Scientist: The target is the central domain of a bacterial DNA polymerase III beta sliding clamp, from Hamadaea. The clamp is the ring that keeps the polymerase on DNA. The binder is a 76-residue miniprotein.
Target sequence: MTAPARAVVRTGGVLAFGAATLRTTWTWRRAVIRLGDREWTITATDRHRIGVTAHAAGGPAVRLHPQHAHVPGPGGAARWKPGHRGGRLERDGRTIDLRMPAFSRGAAEVEVIGDWPDLELVVLSGVFALMTRRRRRTLTIVAIVAATSHGPVV
Starting binder: DEALRAAVERARARYPDLEIEPLGDGLFRFAGPFGNRLYVAVVRASSAEEFDRKVRAFVSEAERISDELDREEARQ

Backbone model:
Amino acid sequence: MTAPARAVVRTGGVLAFGAATLRTTWTWRRAVIRLGDREWTITATDRHRIGVTAHAAGGPAVRLHPQHAHVPGPGGAARWKPGHRGGRLERDGRTIDLRMPAFSRGAAEVEVIGDWPDLELVVLSGVFALMTRRRRRTLTIVAIVAATSHGPVV
Amino acid sequence: DEALRAAVERARARYPDLEIEPLGDGLFRFAGPFGNRLYVAVVRASSAEEFDRKVRAFVSEAERISDELDREEARQ
């Protein structure tokens, strides 16, 4: 049994996956993904931050929305399932699982099954989508967790 | 003391959106936004190992509570 040992790593203000990098604005509304001489601009597709689209010079390359997703490759249709612990992309028996802990600001563990054209773009787009979703609206509800552990299970 | 300070710095690097404020006397305040909510706790930790365990527990609890509250909203 072999677990893919791949990760999105944060160094300063940059997220990296393999040779690709993502740099974002503070609000996570817009970012630039770079791989070699290739560049994409990724943005949230609406003010509710439900979906994102990455654009190359020739037009849209990746769209991640829970109801409709499109990735590079034949057909292009995919299913995007974001959640609080990460997200999952699926197409034709192929998967990308992203595990992105709360408060990690984009650092994530990545498990890939199957072949994915422009994998680095797709993975970084997924992390951006998850981060955009986490900042979907201005917080107006405060949940206070008083965790005083005098005798937790040790 | 040096091990505890290092554990705090490791947690800040791992969870940059989490504010960790030493309050003195081994007390720490954790505060951070996650989703559309702010999560806050005060914990006592006197060793690096205890601190590491408690920050990870706080993070995991924020994830769990977020799941529970979202499910409750969906039922409305």
Where does the binder sit?

Colleague: On a patch built around target F103, with A102, S104 and R105 beside it and H84 and R85 close by. An edge strand, I141 to A143, runs along one side, and several arginines, including R133 to R137, give the area a strong positive charge. Everything we discuss, poses and binding effects alike, is computed from modelled structures, not measured.

Scientist: Take the triple mutant P16V/L38R/A41S first. In the template, binder P16 packs against target R10, S104 and R105 and its backbone hydrogen-bonds to R105. L38 only comes near I141 to I144, and A41 has no steady contact. Is this variant predicted to bind the target more strongly?

Colleague: No, it is predicted to bind far more weakly, so the template stays. The model gives no pose worth trusting, so there are no new contacts to read. One possible reason is that L38R brings a charge towards a greasy strand, but the three mutations can't be separated.

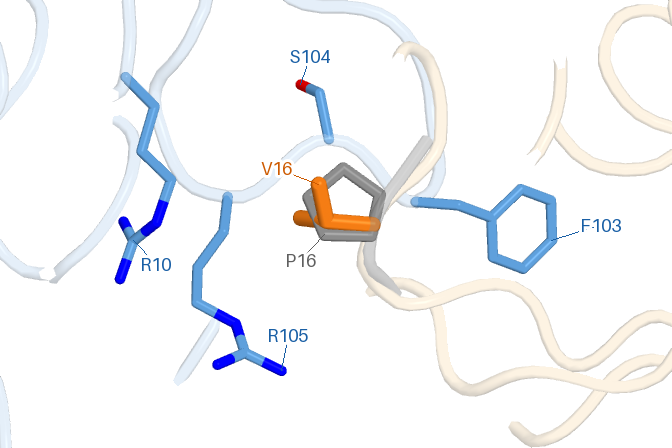
Close-up of P16V, with the old side chain in gray, the new one in orange and target residues R10, F103, S104 and R105 in blue. Dashes in these pictures mark polar contacts in a single prediction; the text counts only contacts that most of the models share.

Scientist: Next, F34Y/N36D. Binder F34 packs on target H84, A102, F103 and R134, while N36 lies loosely near R137, L139, T140 and I141. Is the pair likely to make the binder stickier toward the target?

Colleague: No, the prediction is a less sticky binder, and the template is unchanged. The pose is again unreliable, so the contacts can't say which mutation hurts. F34Y keeps the aromatic ring but adds a polar group, perhaps a poor fit in that spot.

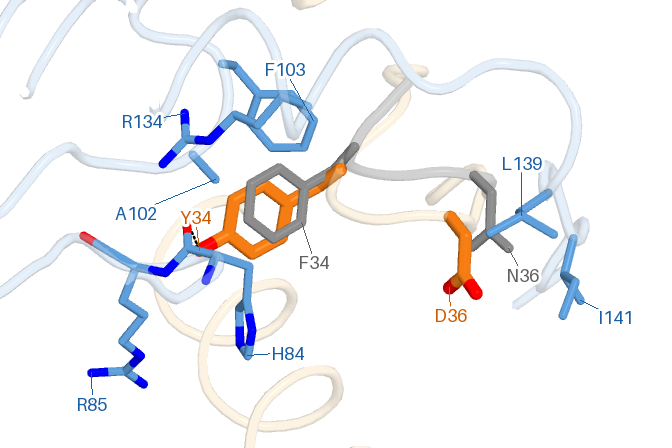
Close-up of F34Y and N36D, with target residues H84, R85, A102, F103, R134, L139 and I141.

Scientist: Now a single mutation, D17A. Binder D17 forms a salt bridge with target R105, packs on F103 and shares a backbone-to-backbone hydrogen bond with it. Is predicted binding increased, decreased or unchanged?

Colleague: Decreased, and by a large margin, so we keep the template. No dependable pose comes back. Since D17A is the only change, the loss belongs to it, and the likely reason is that alanine has no charge to offer R105.

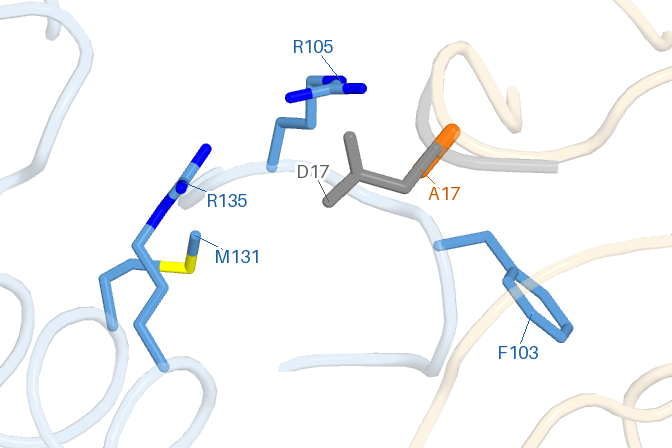
Close-up of D17A, with target residues F103, R105, M131 and R135.

Scientist: N36G is also a single mutation. N36 has only those loose approaches to R137, L139, T140 and I141. Does the mutant still hold onto the target as well as before, by the prediction?

Colleague: Yes, and even better, so the template now carries G36. The new residue merely comes near target T138, so the contacts explain little. Glycine's small size may let the loop sit more easily here.

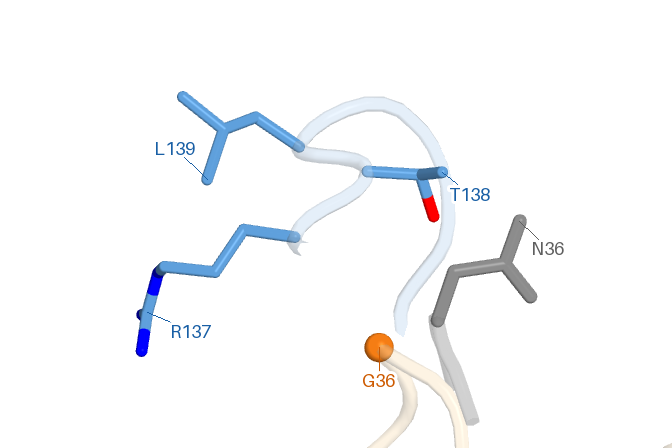
Close-up of N36G, with target residues R137, T138 and L139.

Scientist: On that template, F34T/E61R. F34 still packs on H84, A102, F103 and R134, and E61, on the second helix, touches nothing steadily. What do the two do to the predicted strength of the complex?

Colleague: They weaken it, and the template stays. T34 has no steady contact and R61 only approaches target V154. The binder also shifts: P33 now packs on F103 and D70 reaches G83 and the backbone of H84, while V59 loses A102. Losing the large F34 ring is a plausible cause, though E61R changes at the same time.

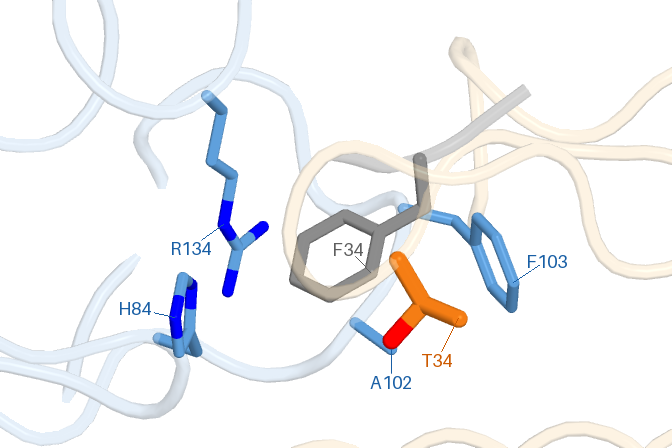
Close-up of F34T, with target residues H84, A102, F103 and R134.

Scientist: Then P33Y/Y39F. P33 sits near target F103 without really packing, and Y39 has no steady contact. Is this double mutant predicted to bind more strongly?

Colleague: No, much more weakly, and the template holds. There is no trustworthy pose, and the old contacts don't explain so large a drop.

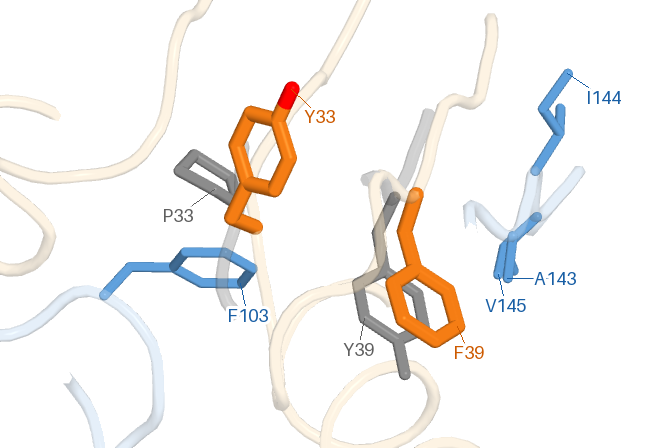
Close-up of P33Y and Y39F laid onto the earlier design's pose, with target residues F103, A143, I144 and V145.

Scientist: S46R/K54N lies farther out. S46 touches nothing steadily, and K54 is only near target S149. Is it likely to make the binder stickier?

Colleague: Yes, it is predicted to be stickier, and both mutations enter the template. Yet neither R46 nor N54 makes a steady contact, so the interface doesn't explain the gain. It can't be assigned to either one.

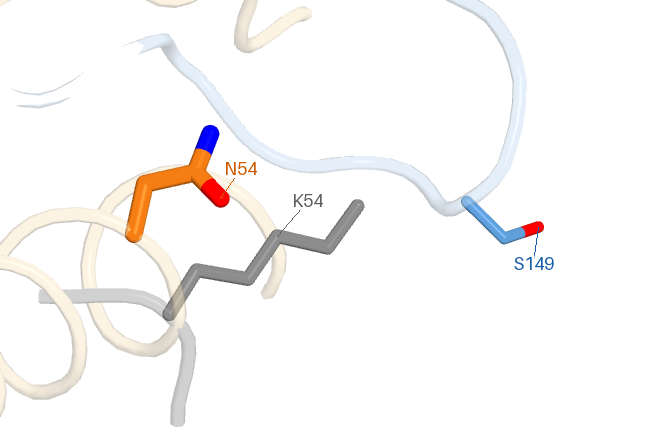
Close-up of K54N, with target residue S149.

Scientist: Now P33Y/F34T/Y39F, all in one mutant. P33 is near F103, F34 packs on H84, A102, F103 and R134, and Y39 now packs on V142 and I144. How would you classify the predicted effect on binding?

Colleague: Increased, so all three join the template. The Y33 side chain hydrogen-bonds to the backbone of target T138, T34 keeps its packing on F103, and F39 keeps V142 and I144. Elsewhere, E63 packs on H84 and D67 hydrogen-bonds to its backbone, while V59 loses A102 and D70 loses its packing on H84. Y33's new polar contact may help, but the credit belongs to the set.

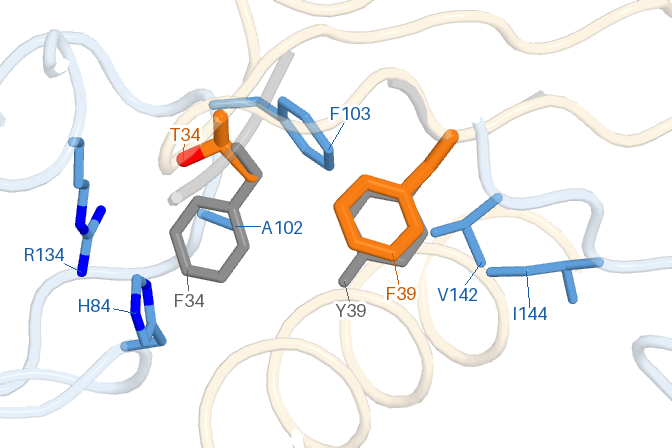
Close-up of F34T and Y39F, with target residues H84, A102, F103, R134, V142 and I144.

Scientist: What about G36N, which puts the asparagine back? The backbone of G36 now hydrogen-bonds to T138. Does this mutant hold on as well as the template in the prediction?

Colleague: No, it holds on far less well, and G36 stays. Oddly, N36 gains contacts: a backbone-to-backbone hydrogen bond with R134, plus packing on R136 and a side-chain hydrogen bond to its backbone. T34 also picks up A102, while L27 loses V153. The contact list doesn't account for the result, but a side chain of any size may be unwelcome here.

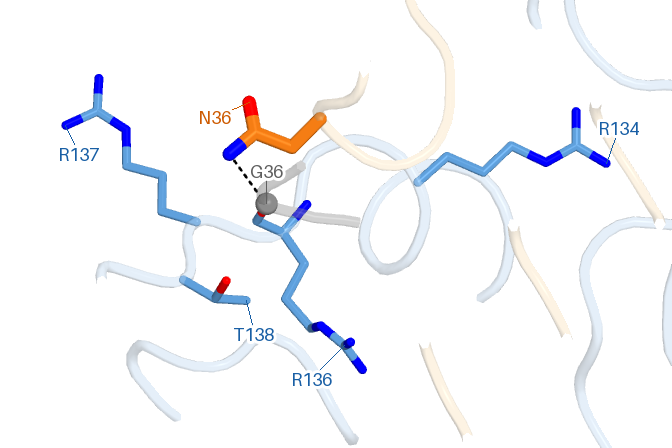
Close-up of G36N, with target residues R134, R136, R137 and T138.

Scientist: Next is Y33P/F39R/R44E. Y33 holds the backbone of T138, F39 packs on V142 and I144, and R44 is loosely near H150 and V153. What happens to the predicted strength of the complex?

Colleague: It is weakened badly, and the template stands. P33 packs on F103, but R39 and E44 touch nothing steadily. The pose shifts, with S66 and D67 packing on R85 and L69 on H84, while T34 leaves F103, L27 leaves V153 and G35 loses its backbone hydrogen bond with R134. A likely contributor is F39R, which swaps a greasy ring for a charge beside V142 and I144.

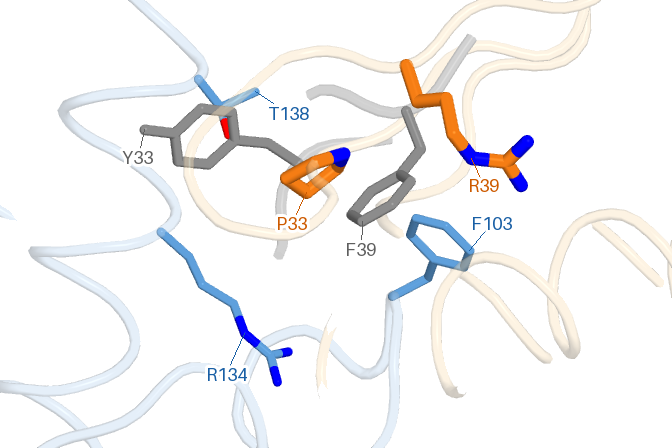
Close-up of Y33P and F39R, with the old binder laid onto the new pose and target residues F103, R134 and T138.

Scientist: R53K/E61V/D67G changes the second helix. R53 is only near H150, E61 packs on I144, and D67 packs on H84 and hydrogen-bonds to its backbone. Is this variant predicted to bind more strongly?

Colleague: No, more weakly, so the template is kept. K53 has no steady contact, V61 just approaches V154 and G67 is merely near H84. T34 gains A102 and G36 gains a backbone hydrogen bond with R134, but L27 loses V153. Glycine has no side chain to replace D67's hydrogen bond, which may be part of the cost.

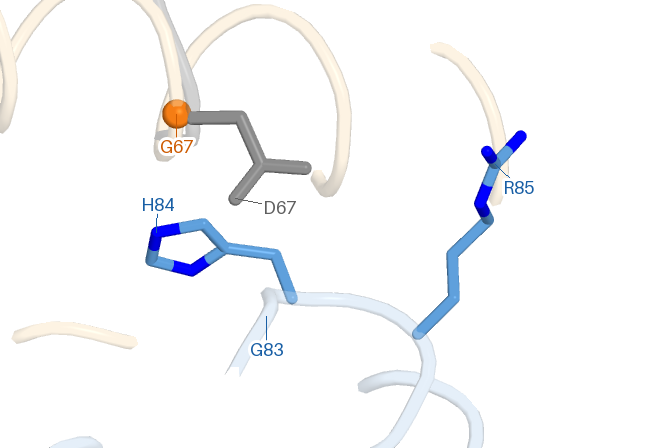
Close-up of D67G, with target residues G83, H84 and R85.

Scientist: Then G36N/R37D/A62L. G36 hydrogen-bonds through its backbone to T138, R37 packs on T140 but sits close to the like-charged R136, and A62 packs on F103. Is this mutant likely to be stickier?

Colleague: No, it is predicted to be far less sticky, and nothing carries forward. No reliable pose emerges. G36N is costly by itself, so it may account for much of this, leaving R37D and A62L unjudged.

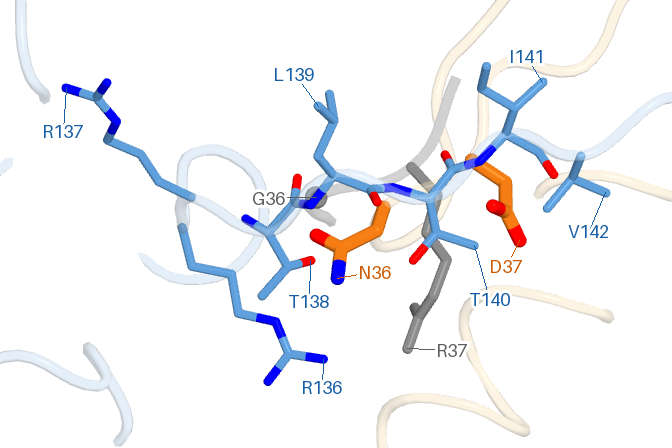
Close-up of G36N and R37D laid onto the earlier design's pose, with target residues R136, R137, T138, L139, T140, I141 and V142.

Scientist: R44Q/S60N/E61K is next. R44 is near H150 and V153, S60 is near R85, and E61 packs on I144. Is predicted binding increased, decreased or unchanged?

Colleague: Essentially unchanged, so the template remains. Q44 now lies near S149, N60 stays near R85 and K61 has no steady contact. L27 loses V153, and R64 ends up close to the like-charged R85. These positions are mostly at the margin, which may be why so little changes.

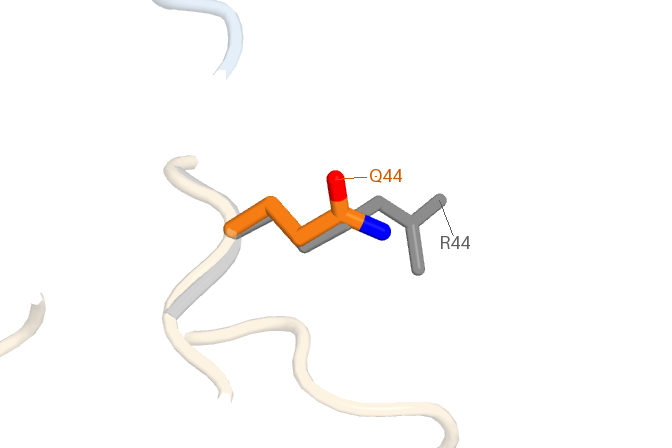
Close-up of R44Q, with the old binder laid onto the new pose and no target residue near enough to be drawn.

Scientist: R37P stands alone. As before, R37 packs on T140 with its charge close to R136. Does the mutant hold on as well as the template, by the prediction?

Colleague: Yes, and better, so P37 enters the template. It packs on both T140 and V142. Y33 gains packing on R137, and T34 gains A102 and a backbone hydrogen bond to H84, while L27 loses V153. Removing a positive charge from beside R136 probably helps.

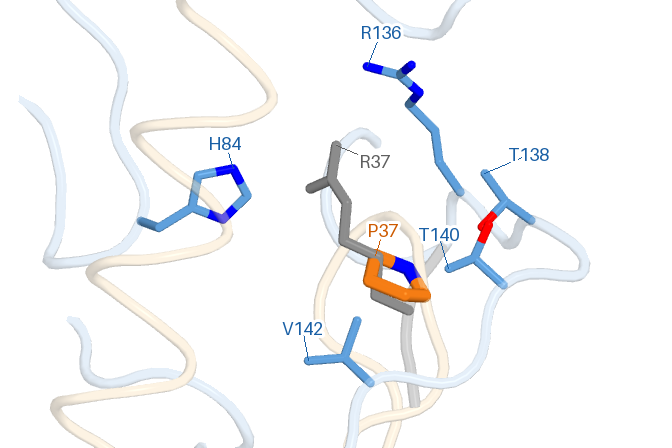
Close-up of R37P, with target residues H84, R136, T138, T140 and V142.

Scientist: L38M/E63R touches two busy positions. L38 packs on I141 and pairs backbone to backbone with T140 and V142. E63 forms a salt bridge with R85, packs on H84, R85 and A102, and hydrogen-bonds to the backbone of A102. What does the pair do to the predicted strength?

Colleague: It weakens it greatly, and the template stays. The pose can't be trusted. E63R would set a positive charge against R85, the likelier problem, though L38M isn't tested separately.

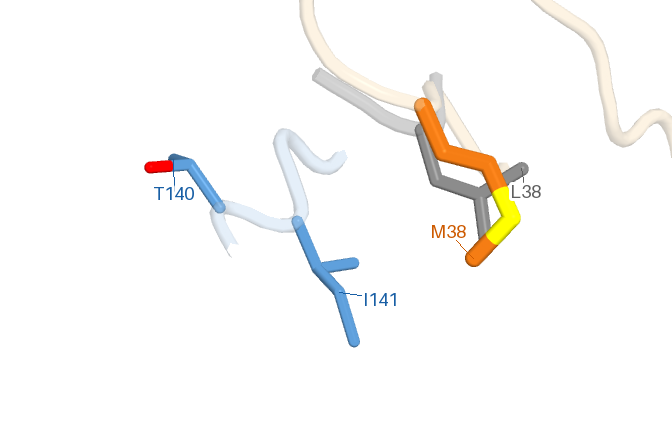
Close-up of L38M laid onto the earlier design's pose, with target residues T140 and I141.

Scientist: And A41Q? A41 is only loosely near I144. Is this mutant predicted to bind more strongly?

Colleague: No, it looks comparable, so A41 stays. Q41 does pack on I144, but V40 loses its packing on I141 and A143, which may cancel the gain.

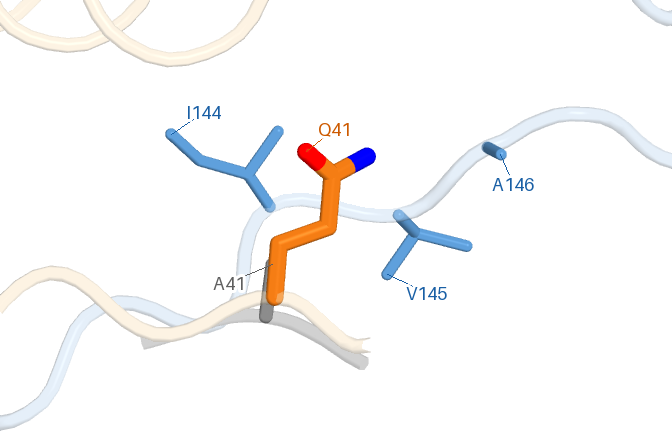
Close-up of A41Q, with target residues I144, V145 and A146.

Scientist: So which design is the overall best?

Colleague: The template with P37. It differs from the start by P33Y, F34T, N36G, R37P, Y39F, S46R and K54N, and is predicted to bind far better than the start.
Final binder: DEALRAAVERARARYPDLEIEPLGDGLFRFAGYTGGPLFVAVVRARSAEEFDRNVRAFVSEAERISDELDREEARQ

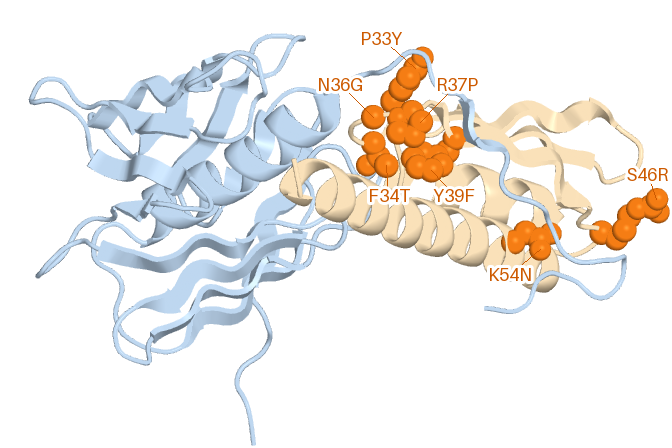
The whole final complex, with the target in pale blue, the binder in pale orange and the side chains that differ from the start as orange spheres.

Scientist: What does this target want from a binder, then?

Colleague: The predictions favor three things. First, a greasy cluster over target F103: Y15, L18, F58, V59 and A62 supply it. Second, acids facing the target's arginines. D17, which pairs with R105 and R135, has the clearest support, because losing it alone is costly. E63 and D67 face R85, but they change only within losing groups. D70 and E73 pair with R133 and R136 and are never tested.

Third, a strand, 38 to 40, that pairs with the target's edge around T140 to I144, with greasy side chains at 38 and 39. Arginine appears at each only in losing groups, so that advice is tentative. In the loop before it, glycine at 36 is favored in both directions of the swap, and proline at 37 beats arginine on its own. Y33 and T34 do well together with F39, yet each of the three mutations also appears in a losing group, so they are best treated as a set.

Scientist: And what should a designer avoid?

Colleague: Positive charge facing the arginines, bulk at 36, and the loss of D17. Extra contacts alone are a poor guide: G36N gains several and is still predicted to be far worse.